Researcher: The target is an ANTAR domain-containing protein from Streptomyces: MTDDHVHAIQSLAHELARAGDAGAAARNALTSTVDLAKNGEPDTATDDLCHVIAWFRIELTTAQRAELSRLARALGVDDLVDEAGRPTPTWPHRDEPTPGLDTGSI

The starting minibinder is: SPPLSPEERLRRARANLERYIERSKDKKKKIRVKAFVHRADQMVDMPADEIRRLLSELSDLDDRVIREFARAYLAWREAQ

Structure prediction before any mutation:
Amino acid sequence: MTDDHVHAIQSLAHELARAGDAGAAARNALTSTVDLAKNGEPDTATDDLCHVIAWFRIELTTAQRAELSRLARALGVDDLVDEAGRPTPTWPHRDEPTPGLDTGSI
Amino acid sequence: SPPLSPEERLRRARANLERYIERSKDKKKKIRVKAFVHRADQMVDMPADEIRRLLSELSDLDDRVIREFARAYLAWREAQ
């Protein structure tokens, strides 16, 4: 259930925030990731978590990589992790028609 | 007409982005953009250099709405 995913995200983020080399900026980012999950957006939170890990170069254990991979697959963001469970965030470049901009209102 | 302040530019860019994402059928893109916006809004300690690097990674995006939001956000951050 979604609550199980929220708990898993919270547990993983907690482990990463308590690591001895986590700085204040990384801990703040992880706290905000958890808040996003608790607000009913665990898929968005998992995406955010992958970027936070990559951005702050947070080291993951094998168990943590496996858990991140499990979450990413379950929540539809498995393109953000490689086969080893390391975050490899990329921005989407798929050609999809861009919705019209409201350019005539100004 | 008067030039937009950084706040007004960001407000308009955010509204356009929210409209764009609401209409998109690409679920992964929706998730990615929402996460980016959340991260940008909540990571006040992120240095401007790191935001510029993120925008450099976005420079190849085909979505001018996403690109304008990122540019408006950076302009707003640099005005703070």

Modeller: Every structure and binding outcome here comes from computation, not experiment.

Researcher: What does D26L+R53G+L58A do? The binder's D26 and R53 graze the target's R94 and W55 respectively, and its L58 rests on the target's W91.

Modeller: It is predicted to diminish binding, and no reliable pose emerges. Alanine may give up the tryptophan contact, and glycine may loosen the third helix, but their effects cannot be separated. The starting design stays.

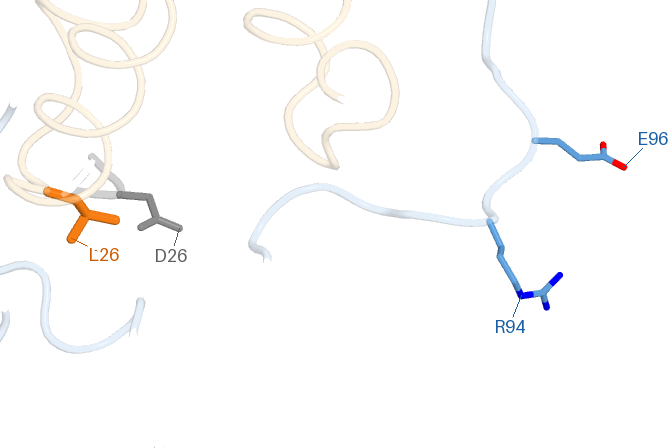
D26L near the target's R94 and E96, with the old side chain gray, the new one orange and target residues blue. These views use one predicted model apiece and draw its polar contacts as dashes; only those that persist from model to model count as bonds in the text.

Researcher: And D62P, at a binder loop position with no steady target contact?

Modeller: Predicted binding is about the same, so it is not kept. Proline makes no steady contact either, though the pose shifts and the binder's L61 leaves the target's W91.

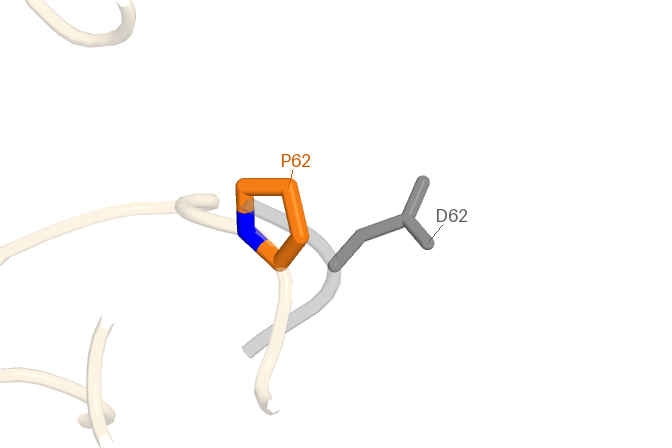
D62P, with the old binder laid onto the new pose and no target residue close enough to draw.

Researcher: The binder's M46 lies against the target's W55. What about M46V?

Modeller: This mutant is predicted to diminish binding and is dropped. Its placement is uncertain, so contacts offer no explanation. Valine, branched close to the backbone, may fit this loop poorly.

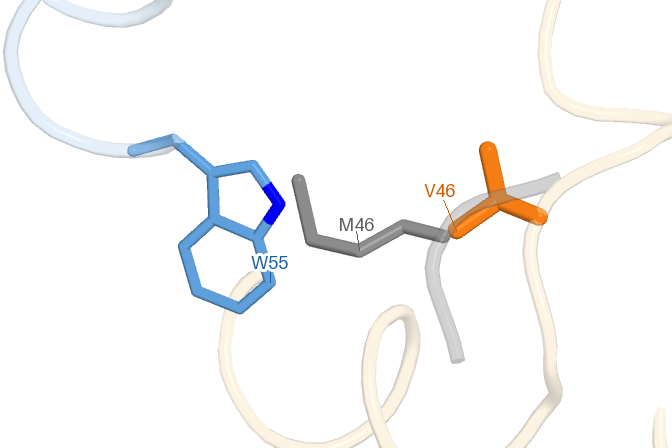
M46V beside the target's W55.

Researcher: What does I31A do? That isoleucine, in the binder's second helix, nestles against the target's D43, D47 and V77.

Modeller: It is predicted to diminish binding, leaving no dependable pose. Alanine is probably too small to fill the space between the target's valine and aspartates. I31 stays.

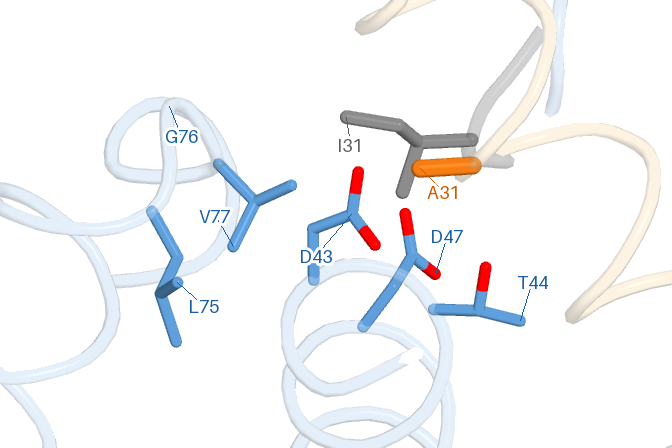
I31A among the target's D43, T44, D47, L75, G76 and V77.

Researcher: How does E57S fare? The glutamate, in the binder's third helix, only brushes the target's W91.

Modeller: It is predicted to boost binding and becomes the best design so far. The pose shifts, and S57 settles against W91 while the binder's R32, L58 and L61 leave it. The binder's K28 gains a salt bridge to the target's D79, and its R39 meets the target's A29, hydrogen bonding to the backbone. A smaller, uncharged residue may let the helix sit better on this acidic target.

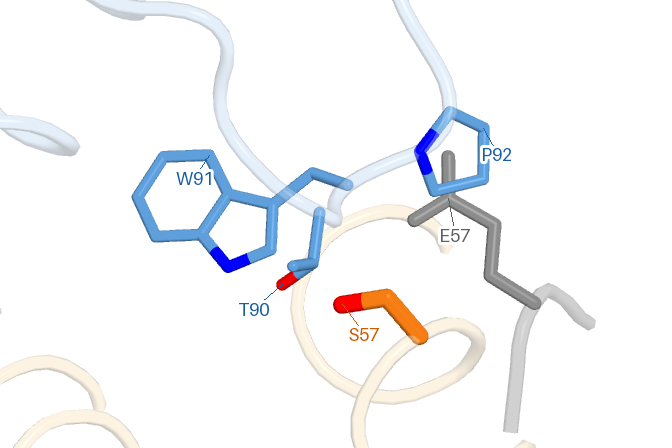
E57S near the target's T90, W91 and P92, with the old binder laid onto the new pose.

Researcher: On that design, what about R32M+K34G+E50R? The binder's R32 touches the target's L80 and forms salt bridges with D47 and D79. Its K34 pairs with the target's E41, and its E50 leans on the target's W55.

Modeller: The mutant is predicted to diminish binding sharply and is discarded, with no trustworthy pose. Removing positive charges that face target carboxylates is a plausible cause, though glycine in a helix or the charge reversal at 50 could contribute.

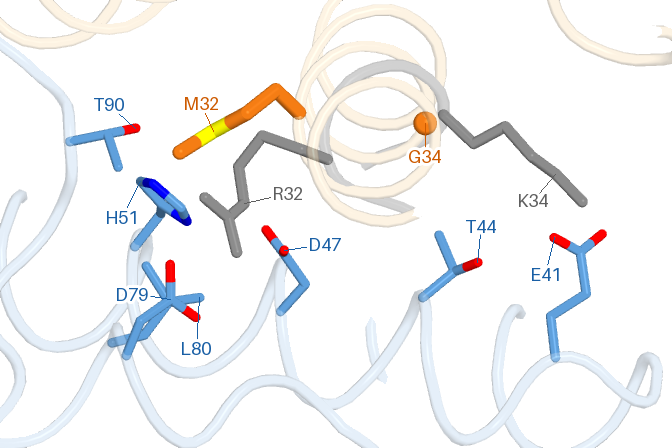
R32M and K34G near the target's E41, T44, D47, H51, D79, L80 and T90, with the mutant laid onto the earlier pose.

Researcher: And S56Q, where the binder's serine has no lasting contact with the target?

Modeller: Predicted binding hardly moves, and serine stays. Glutamine finds no steady partner either. Elsewhere, the binder's R39 reaches the target's W91, while its H38 loses a hydrogen bond to the target's S32.

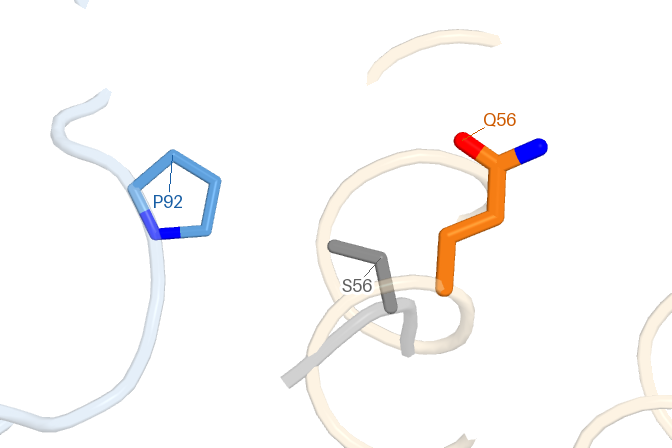
S56Q near the target's P92.

Researcher: The binder's L54 sits against the target's W91. What happens with L54F?

Modeller: It leaves predicted binding essentially unchanged and is not adopted. The ring touches both W55 and W91 on the target, but the extra contact brings no evident gain.

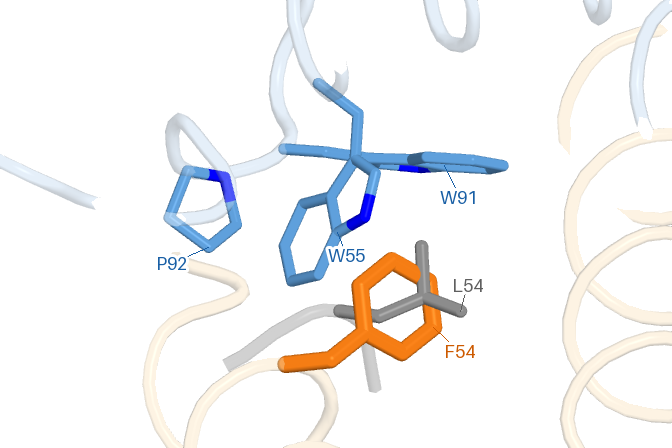
L54F with the target's W55, W91 and P92.

Researcher: What about R32Q, replacing the binder arginine that engages the target's D47, D79 and L80?

Modeller: That is predicted to diminish binding, so arginine stays. Glutamine only skims D47, and the salt bridges disappear. The pose shifts, also pulling the binder's R39 off the target's A29. This acidic patch apparently wants a long, positive side chain.

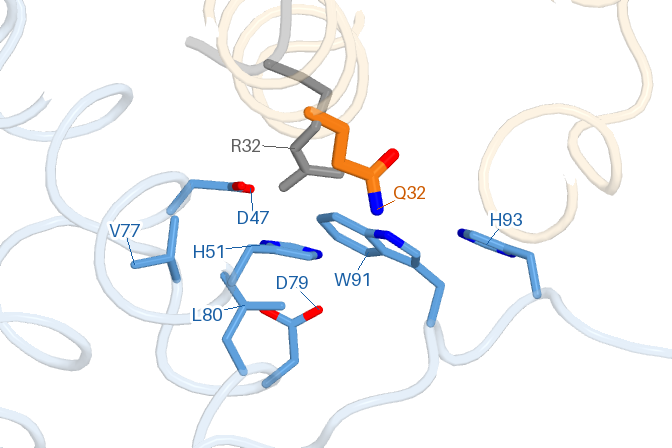
R32Q with the target's D47, H51, V77, D79, L80, W91 and H93.

Researcher: In the best design so far, the binder's L58 has no steady contact. What does L58Y do?

Modeller: Tyrosine is predicted to boost binding and is carried forward with E57S. It lies against the target's H51, probably because its ring reaches a surface that leucine misses. The binder's R52 also meets the target's T98, and its R53 meets the target's W55, though near the like charge of the target's R94.

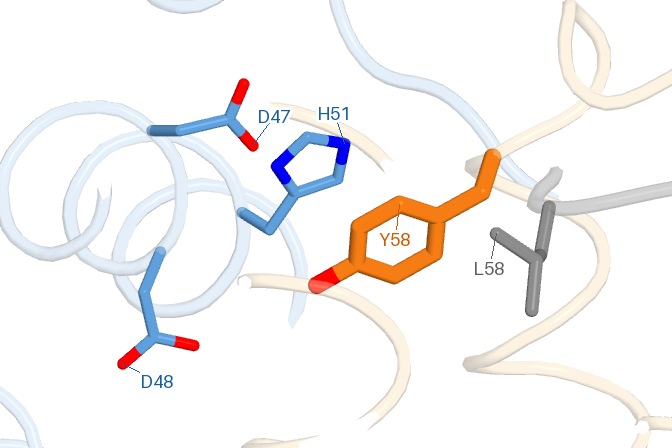
L58Y near the target's D47, D48 and H51, with the old binder laid onto the new pose.

Researcher: And K28A+Q42G+R53Y? The binder's K28 forms salt bridges with the target's D78 and D79, its Q42 touches the target's S32, and its R53 lies along the target's W55, W91 and R94.

Modeller: Together they are predicted to diminish binding greatly, and none is kept. No credible pose remains. Lost salt bridges, a glycine in the second helix or poorer packing at 53 could each be responsible.

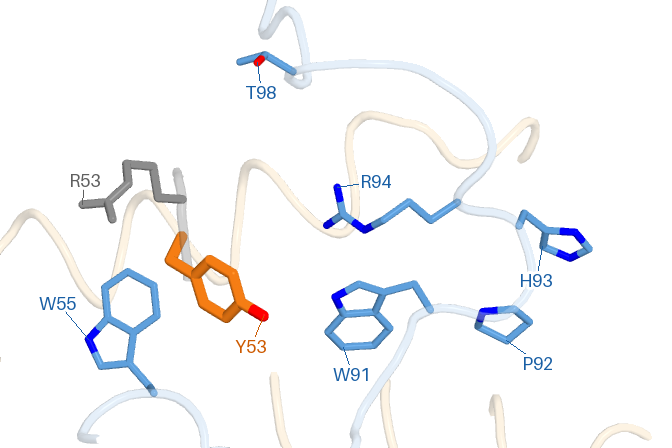
R53Y with the target's W55, W91, P92, H93, R94 and T98.

Researcher: What about M46E+L54F+Y73M? The binder's M46 and L54 both contact the target's W55, while Y73, in its fourth helix, has no steady partner.

Modeller: This combination is predicted to boost binding, and all three mutations join the best design so far. E46 and M73 make no steady contact, while F54 spans the target's H51 and W55. The binder's S57 gains a hydrogen bond to H51, its R53 no longer crowds the target's R94, and its R32 loses the salt bridge to the target's D79. Better packing around H51 may help, but L54F alone was neutral in an earlier background, so no single mutation gets the credit.

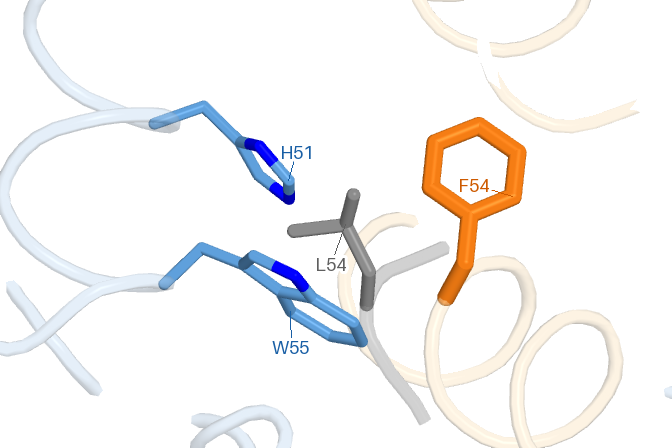
L54F beside the target's H51 and W55.

Researcher: How does I31M do? The binder's isoleucine still sits against the target's D43, D47 and V77.

Modeller: It is predicted to diminish binding substantially, so I31 stays. Methionine keeps D43 and V77 but trades D47 for the target's T44. That modest change hardly explains so large a drop. Taken with I31A, it suggests the site needs isoleucine's bulk and branched shape.

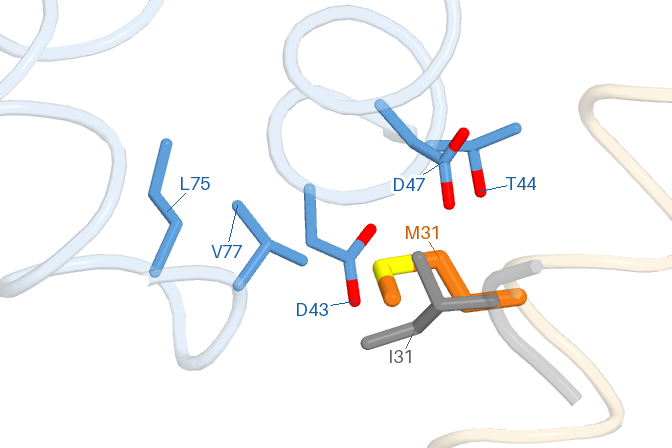
I31M among the target's D43, T44, D47, L75 and V77.

Researcher: And K34E+S56K+S59L? The binder's K34 pairs with the target's E41, its S56 grazes the target's W91, P92 and T98, and its S59 has no steady contact.

Modeller: The mutant is predicted to diminish binding and is set aside. E34 hydrogen bonds to the target's T44 but faces E41 with a like charge, while K56 and L59 find no partner. The pose shifts: the binder's R32 regains the target's D79, but its F54, S57 and Y58 all lose the target's H51. Repulsion and that loss are plausible causes, though neither is isolated.

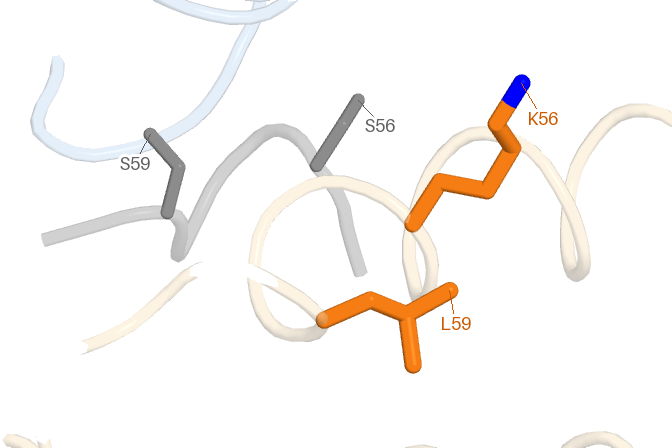
S56K and S59L, with the old binder laid onto the new pose and no target residue close enough to draw.

Researcher: What about Y58M+S59Q+R67F? Of these binder residues, only Y58 holds a steady contact, with the target's H51.

Modeller: These mutations are predicted to diminish binding and are not kept. M58 just brushes the target's W91, while Q59 and F67 reach the target's T90 and L101. The binder's F54 moves from H51 to W91, its R53 leaves the target's W55, and its R32 loses the salt bridge to the target's D47. The new contacts apparently fail to make up for those lost.

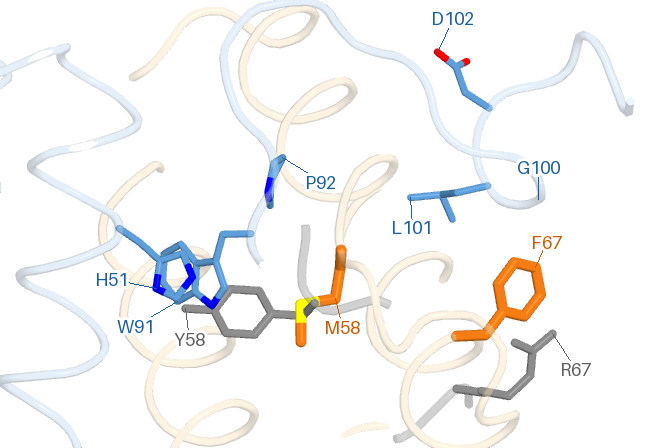
R67F and Y58M with the target's H51, W91, P92, G100, L101 and D102.

Researcher: What does S56Q do in the present background, where the binder's serine lightly touches the target's W91, P92 and T98?

Modeller: Predicted binding stays level, so serine remains. Glutamine makes only glancing contacts with the target's W91, T98, L101 and I106, probably too slight to matter.

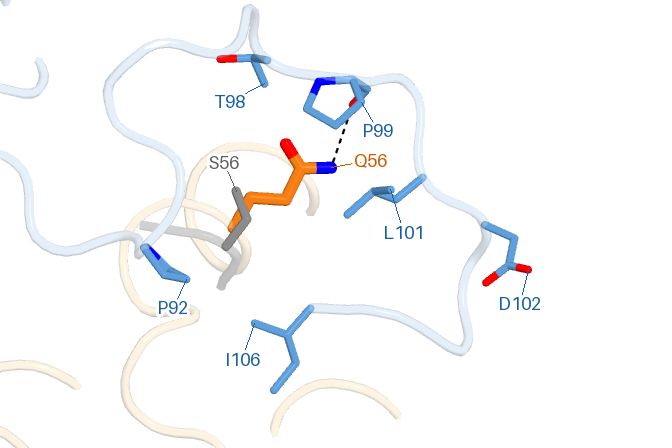
S56Q near the target's P92, T98, P99, L101, D102 and I106.

Researcher: Which design is best overall?

Modeller: The one carrying M46E+L54F+E57S+L58Y+Y73M, which has a confidently modelled interface and is predicted to bind far better than the start: SPPLSPEERLRRARANLERYIERSKDKKKKIRVKAFVHRADQMVDEPADEIRRFLSSYSDLDDRVIREFARAMLAWREAQ

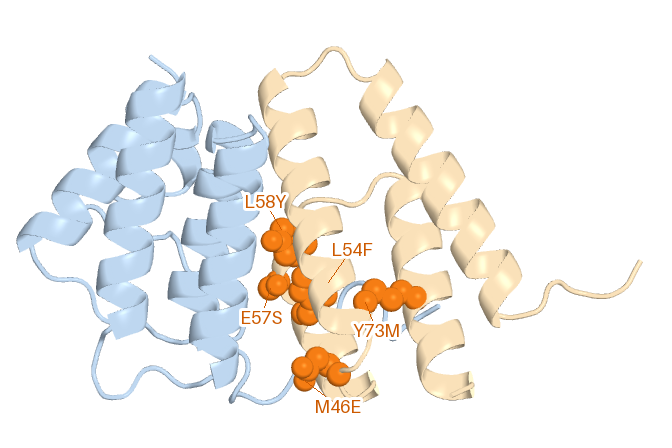
The final complex, with the target pale blue, the binder pale orange and side chains that differ from the start as orange spheres.

Researcher: What does this target want from a binder?

Modeller: The predictions favor positive side chains along the binder's second helix: K28, R32, K34 and R39 face the target's D78, D47, E41 and D48 respectively. Of these, only R32 is tested alone. They also favor isoleucine at binder position 31, against the target's D43, D47 and V77. The binder's H38 and Q42 meet the target's S32 throughout the start and finish of the series, but neither is varied alone.

On the third helix, the predictions favor a small, neutral serine at 57 and tyrosine at 58, which join F54 around the target's H51, while the binder's R53 and F54 cover the target's W55. Glutamine at 56 and proline at 62 bring no gain. The predictions argue against alanine or methionine at 31, valine at 46 and glutamine at 32 and, less directly, against removing or reversing the other positive charges or giving up the packing around H51.